The target is a histidine kinase from an Actinomycetes bacterium.

Target sequence: MGKSTPEQLALARELHDGIAQDLVALGYSLDLLLASPEISDEVRIGIRNSRFQIDDLISKVRLEIFALRAGPSSITNDSMKRLTDELCPDMQCSIEIQENSVSSDISSELTIITSEILRNITAHARATQVAIKIYLLNNKTCLEISDNGAGGAEVKDGHWGLVGIQERVQKMHGTLALDIQHGTRITILI

Starting binder: RIVITFTPDNVAIARVTDDDDGSSSTFEFDLDKNKAKLIEKKGDSDDDDDFDKVLPLFHFFFR

A model of the two together, with the target as the first chain:
Amino acid sequence: MGKSTPEQLALARELHDGIAQDLVALGYSLDLLLASPEISDEVRIGIRNSRFQIDDLISKVRLEIFALRAGPSSITNDSMKRLTDELCPDMQCSIEIQENSVSSDISSELTIITSEILRNITAHARATQVAIKIYLLNNKTCLEISDNGAGGAEVKDGHWGLVGIQERVQKMHGTLALDIQHGTRITILI
Amino acid sequence: RIVITFTPDNVAIARVTDDDDGSSSTFEFDLDKNKAKLIEKKGDSDDDDDFDKVLPLFHFFFR
């Protein structure tokens, strides 16, 4: 990502914040419809699916805002600590990063992916602990994020904003795996 | 237990395992074609019920 001027960053933030606010308001309008006992089950399912789409869009917009604010960054224990302090302030976070495991060409994308996963954990998992591990596996970078939250039942509701994460991983020709039991472990290999 | 692996070819393999008896159902999701199929069943798994557990995870990918 190239450098942006302070004016360009401020404009991009204002545009993205406005879009996010509009999407939140649209979500509330759909929530009011879902509260009505008069709609059919078929219509309720359709509205619920649209409500999930709005959550996904909000996550994508917030991820783009984060990427604009962060600019080019390296992944270090310090940068990850700052990120977890911001996104998971009420959780115990452990961070283990193998030295030289993240090349500069994937650093910004991996930060964005990590941010999206942490937002999903904070919003949906009801976890008290999260662990982040980054290491090399067969000359590829492995990112593992795990939580001790409510796995299976909460995942069944489709609240995991995975669309953006998989799209980014696919663009980098990597793999994504989820292991859902009593919490969630997400593994990305690039 | 649910294990999902996404490949670079936009295919996902989902396995639902009952930890108590080891039965499992495995599904393949073709995210480009919006198609899913059962590809493996072990033991007395309830593959219709297992499918209902994993399908919501993929709802966002079939748009």

All structures and binding outcomes here are computer predictions, not measurements.

## Variant 1

Good or bad for binding: tyrosine in place of Thr7 and threonine in place of Leu57?

Prediction: Good. In the binder's first strand, Thr7 only grazes target Gln166, whereas tyrosine's larger ring rests on target Thr175. In the binder's helix, Leu57 lies against target Val155, while threonine's hydroxyl can hydrogen-bond to that residue's backbone. Either mutation may be responsible, and both enter the parent sequence.

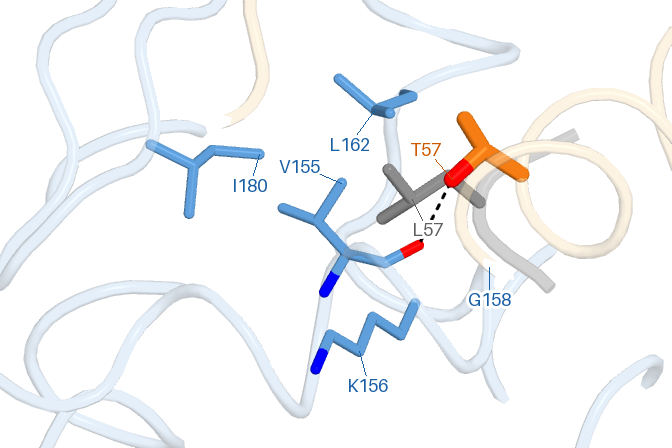
Threonine (orange) in place of Leu57 (gray), with target residues (blue) including Val155 and Lys156. These views use one predicted model apiece and draw its polar contacts as dashes; a bond that most other predictions lack is treated as absent in the text.

## Variant 2

Is a variant with valine in place of Ile2 and asparagine in place of Asp19 expected to keep, gain or lose binding?

Prediction: Likely to keep it. Binder position 2 bonds to target Ile180 through its backbone, which valine does too. Loop residue 19 all but loses its hydrogen bond to target Gln181, apparently at little cost. The parent sequence stays.

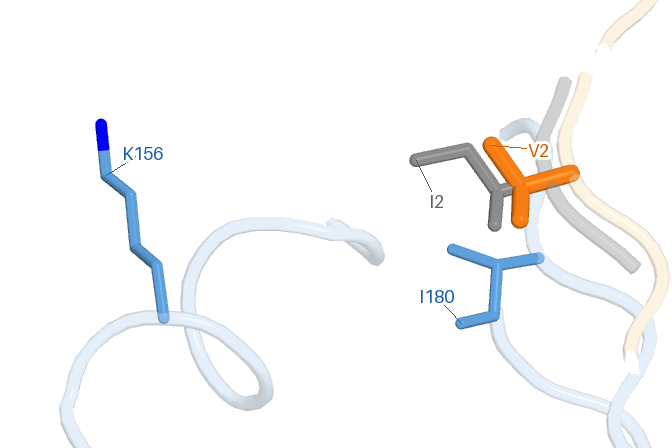
Valine in place of Ile2, with target Lys156 and Ile180.

## Variant 3

True or false: glutamate in place of Lys53 and serine in place of Thr57 weaken predicted binding.

Prediction: True, it becomes far weaker. Lys53, in the binder's helix, brushes target Lys156, but glutamate makes no lasting contact. Serine keeps a hydroxyl yet loses the bond to target Val155, perhaps because threonine's methyl helps orient that group. Neither mutation is kept.

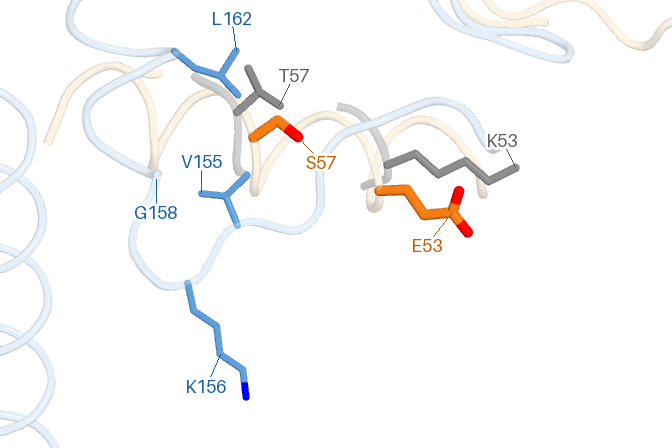
Serine in place of Thr57 and glutamate in place of Lys53, with target Val155 and Lys156.

## Variant 4

Would glycine in place of Arg1 and tyrosine in place of Phe61 change how the parent sequence binds?

Prediction: Yes, it would bind more weakly. Glycine cannot form Arg1's salt bridge with target Asp179. Phe61, in the binder's helix, nestles against target Leu162, Val163 and Gln166, while the more polar tyrosine retains only Val163. Either loss could matter, and the variant is dropped.

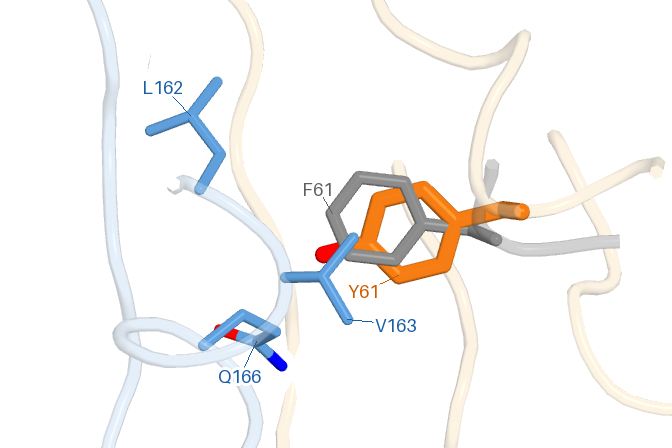
Tyrosine in place of Phe61, with target Leu162, Val163 and Gln166.

## Variant 5

Good or bad for binding: glutamate in place of Pro8 and valine in place of Phe60?

Prediction: Neither good nor bad. Binder loop residue Pro8 sits against target His173 and Gly174; glutamate hydrogen-bonds to His173 and, through its backbone, to Gln170. In the binder's helix, valine trades Phe60's contacts with target Phe52, Gly158 and His159 for Trp160 and Val163. These exchanges seem to balance, and the parent sequence stands.

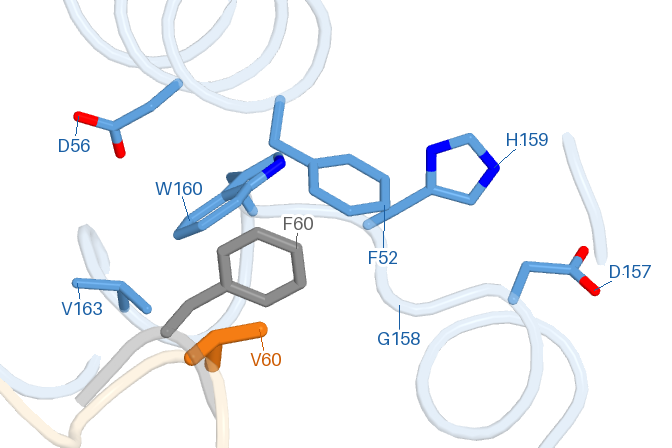
Valine in place of Phe60, with target Phe52, Gly158, His159, Trp160 and Val163.

## Variant 6

With histidine in place of Lys53 and tyrosine in place of Phe61, should the binder keep, gain or lose binding?

Prediction: Likely to lose a great deal. Histidine gives up the faint contact with target Lys156. The binder shifts, and Tyr61 lies among target Trp160, Leu162, Leu178 and Ile180, hydrogen-bonding to Thr184. These plausible contacts do not explain the drop. The variant is discarded.

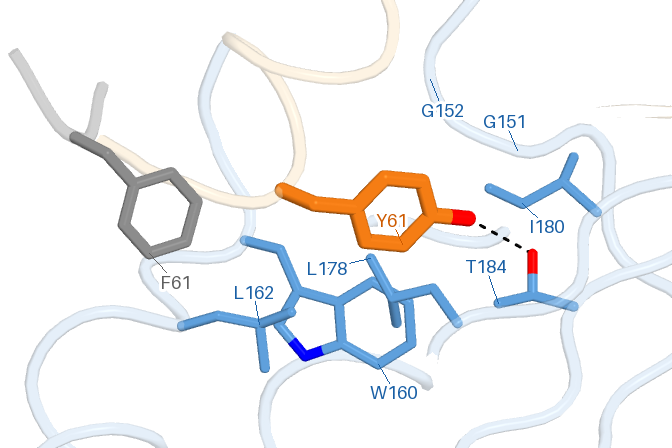
Tyrosine in place of Phe61, with target Trp160, Leu162, Leu178 and Thr184, the old binder overlaid on the new pose.

## Variant 7

True or false: tyrosine in place of Arg1 and leucine in place of Phe6 weaken predicted binding.

Prediction: True, and by a wide margin. No reliable bound arrangement emerges. The mutations remove the charge that pairs with target Asp179 and the ring that covers target Gln166 and Leu176, possibly loosening both ends of the binder's first strand. Neither is adopted.

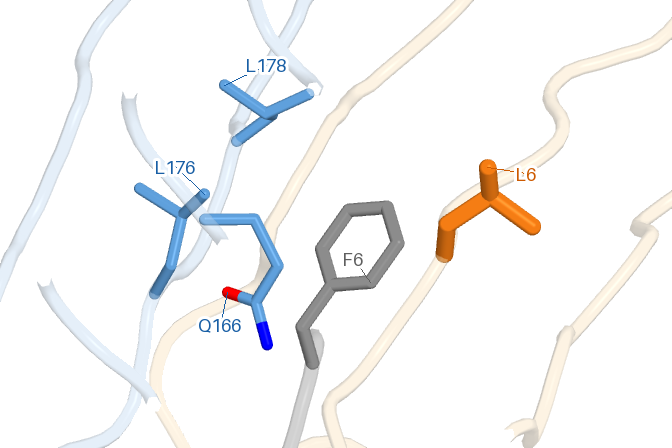
Leucine in place of Phe6, overlaid on the parent's pose, with target Gln166, Leu176 and Leu178.

## Variant 8

Would leucine in place of Phe6 and isoleucine in place of Thr57 make any difference to binding?

Prediction: Yes, it would be weaker. The smaller leucine keeps the backbone bond to target Leu176 but no longer packs against it. Isoleucine, lacking a hydroxyl, loses the bond to target Val155 and meets Ile180 as the binder shifts. Both losses may contribute, and the parent sequence is retained.

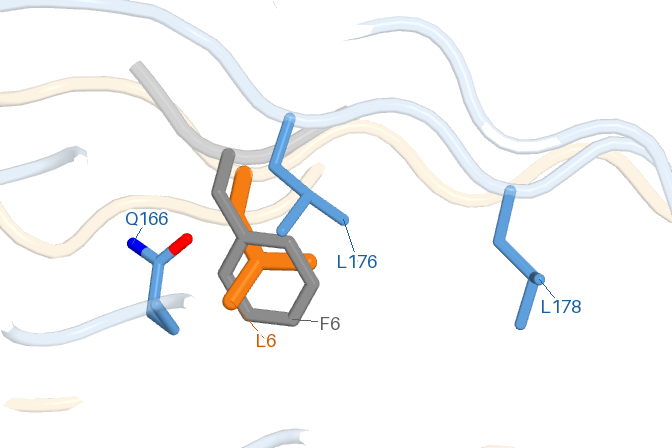
Leucine in place of Phe6, with target Gln166, Leu176 and Leu178.

## Variant 9

Good or bad for binding: aspartate in place of Ile2 and leucine in place of Phe61?

Prediction: Bad. Aspartate preserves the backbone bond to target Ile180 and adds a salt bridge with Lys156. However, the binder moves, and leucine holds none of Phe61's contacts with target Leu162, Val163 and Gln166. The lost packing may outweigh the new charge pair. Both mutations are set aside.

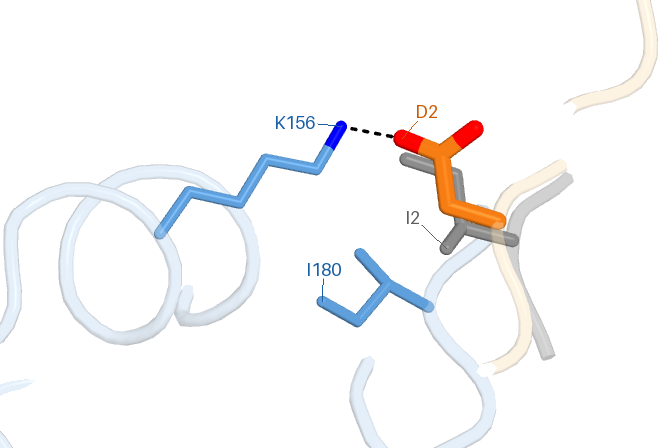
Aspartate in place of Ile2, with target Lys156 and Ile180.

## Variant 10

Should we expect glutamate in place of Ile4 and tyrosine in place of Thr5 to preserve, improve or reduce binding?

Prediction: Likely to reduce it sharply. The complex cannot be placed with confidence. In the parent's first strand, Ile4 pairs backbones with target Leu178, and Thr5 touches Ala177. A charge beside that leucine, or a bulky ring over the alanine, might disrupt the pairing. Neither goes forward.

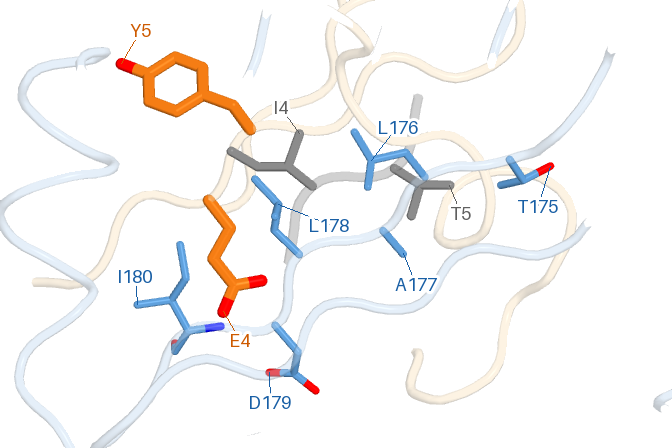
Glutamate in place of Ile4 and tyrosine in place of Thr5, overlaid on the parent's pose, with target Ala177 and Leu178.

## Variant 11

True or false: phenylalanine in place of Ile4 and methionine in place of Phe6 weaken predicted binding.

Prediction: True. Both backbone bonds survive, methionine still touches target Gln166 and Leu176, and Phe4 adds packing on Leu178 and Ile180. Yet the binder shifts, taking its Thr5 off target Ala177 and its Phe61 off Val163 and Gln166. Extra bulk may displace neighbouring contacts. The parent sequence is unchanged.

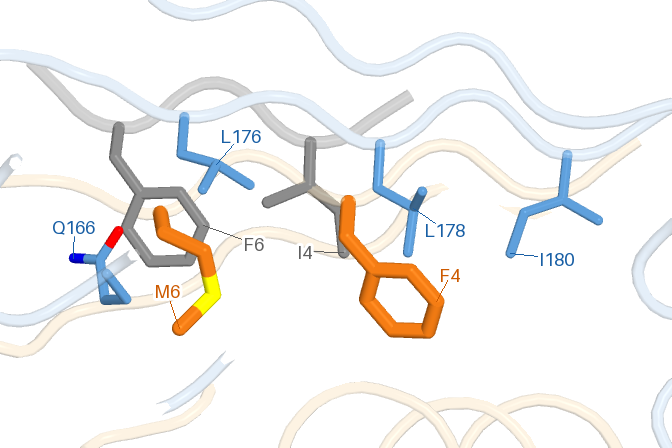
Phenylalanine in place of Ile4 and methionine in place of Phe6, with target Gln166, Leu176, Leu178 and Ile180.

## Variant 12

Would glutamate in place of Pro56 and lysine in place of Phe60 alter binding?

Prediction: Yes, it would be stronger. In the binder's helix, Pro56 skims target Lys156 and Gly158, while glutamate has no stable partner. Lysine leaves Phe60's site for target Gly152 and Trp160, hydrogen-bonding to both backbones; its long, amine-tipped chain plausibly suits this loop.

The binder shifts, and Phe61 exchanges target Val163 and Gln166 for Trp160, Leu178 and a backbone bond to Leu162. The gain cannot be assigned to one mutation, and both join the parent sequence.

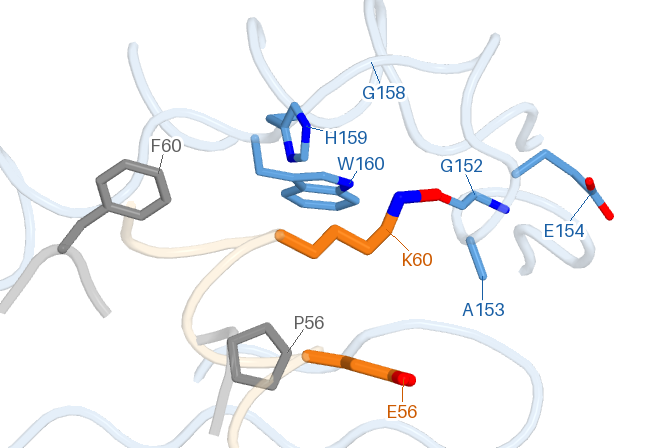
Lysine in place of Phe60 and glutamate in place of Pro56, with target Gly152, Gly158 and Trp160, the old binder overlaid on the new pose.

## Variant 13

Good or bad for binding: tyrosine in place of His59 and proline in place of Lys60?

Prediction: Neither. Binder His59 scarcely reaches target His159, whereas tyrosine packs against it and forms a hydrogen bond. Proline, with no amine or backbone NH, also touches His159 but forfeits the bonds to target Gly152 and Trp160. The binder shifts, and its Phe58 meets target Val155 and Leu178, perhaps compensating. The parent sequence stays.

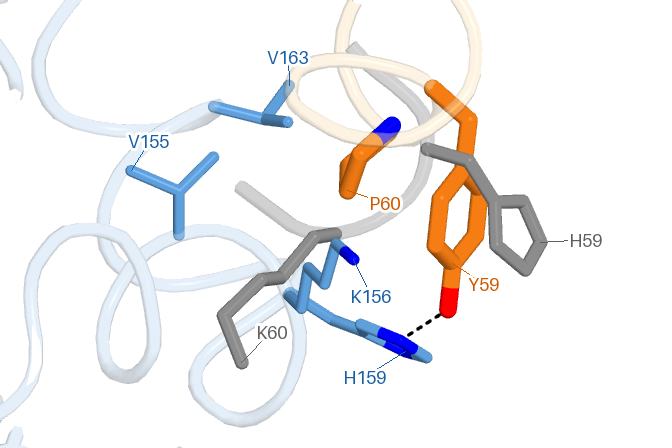
Tyrosine in place of His59 and proline in place of Lys60, with target Val155 and His159, the old binder overlaid on the new pose.

## Variant 14

Is binding expected to hold, rise or fall with asparagine in place of Arg1 and tryptophan in place of Val3?

Prediction: Likely to fall. Asparagine still touches target Gln181 but loses the Asp179 salt bridge. Tryptophan, like Val3, simply rests on Asp179, and binder Asp19 lets go of Gln181. The missing charge is a plausible cause, since each variant lacking Arg1 fares worse. Neither mutation is kept.

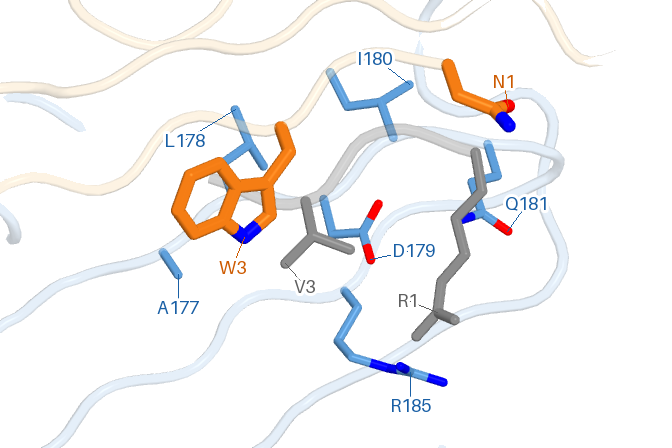
Asparagine in place of Arg1 and tryptophan in place of Val3, with target Asp179, Gln181 and Arg185.

## Variant 15

True or false: arginine in place of Lys60 and leucine in place of Phe61 weaken predicted binding.

Prediction: True. Arginine keeps the backbone bond to target Trp160 but loses lysine's hydrogen bond to Gly152. Leucine stays against target Trp160 and Leu162 but misses Leu178 and Ile180, suggesting it fills this hydrophobic patch less well. The parent sequence remains.

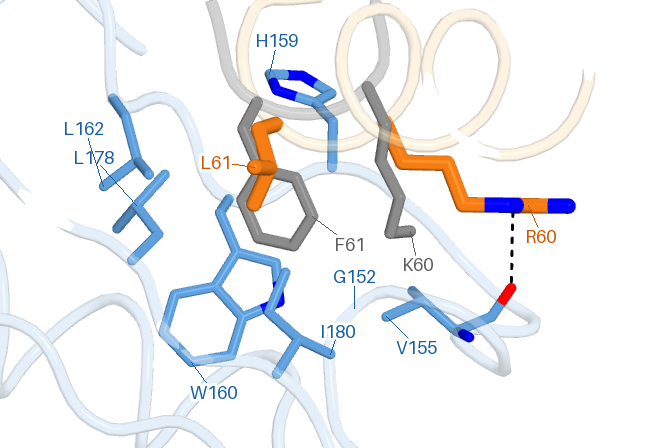
Arginine in place of Lys60 and leucine in place of Phe61, with target Gly152, Trp160, Leu162, Leu178 and Ile180.

## What the predictions favor

The best design is variant 12, carrying Tyr7, Glu56, Thr57 and Lys60. Its interface is confidently modelled, and its predicted binding is far better than the starting binder's.

Final sequence: RIVITFYPDNVAIARVTDDDDGSSSTFEFDLDKNKAKLIEKKGDSDDDDDFDKVLETFHKFFR

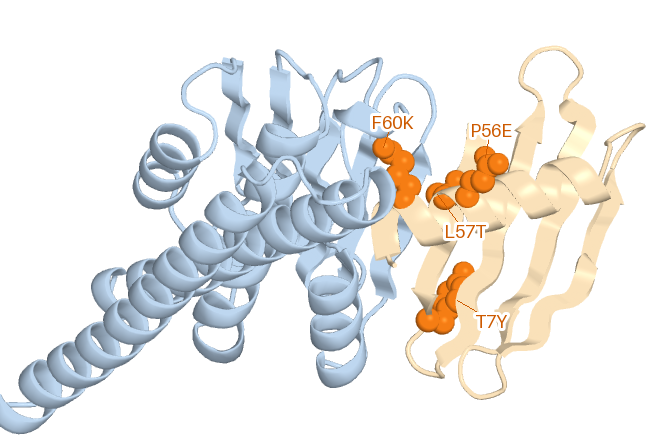
The final complex, with the target pale blue, the binder pale orange and the mutated side chains as orange spheres.

The predictions favor a binder strand whose positions 2, 4 and 6 pair backbones with target Ile180, Leu178 and Leu176. Along it, they favor a positive Arg1 for target Asp179, compact Ile4 and Thr5, and aromatic Phe6 and Tyr7. Position 2 tolerates valine.

In the binder's helix, they favor Phe61 and Phe62 against the hydrophobic surface around target Leu162 and Leu178. Lys60 suits the target's Gly152 and Trp160, though this position is more forgiving. Lys53 and Thr57 also seem worth keeping, although neither has a steady contact in the final model.

Because mutations always come in pairs, each preference is an inference. The predictions argue against removing the charge of Arg1, replacing the rings of Phe6 or Phe61, or adding charge or bulk at positions 4 and 5.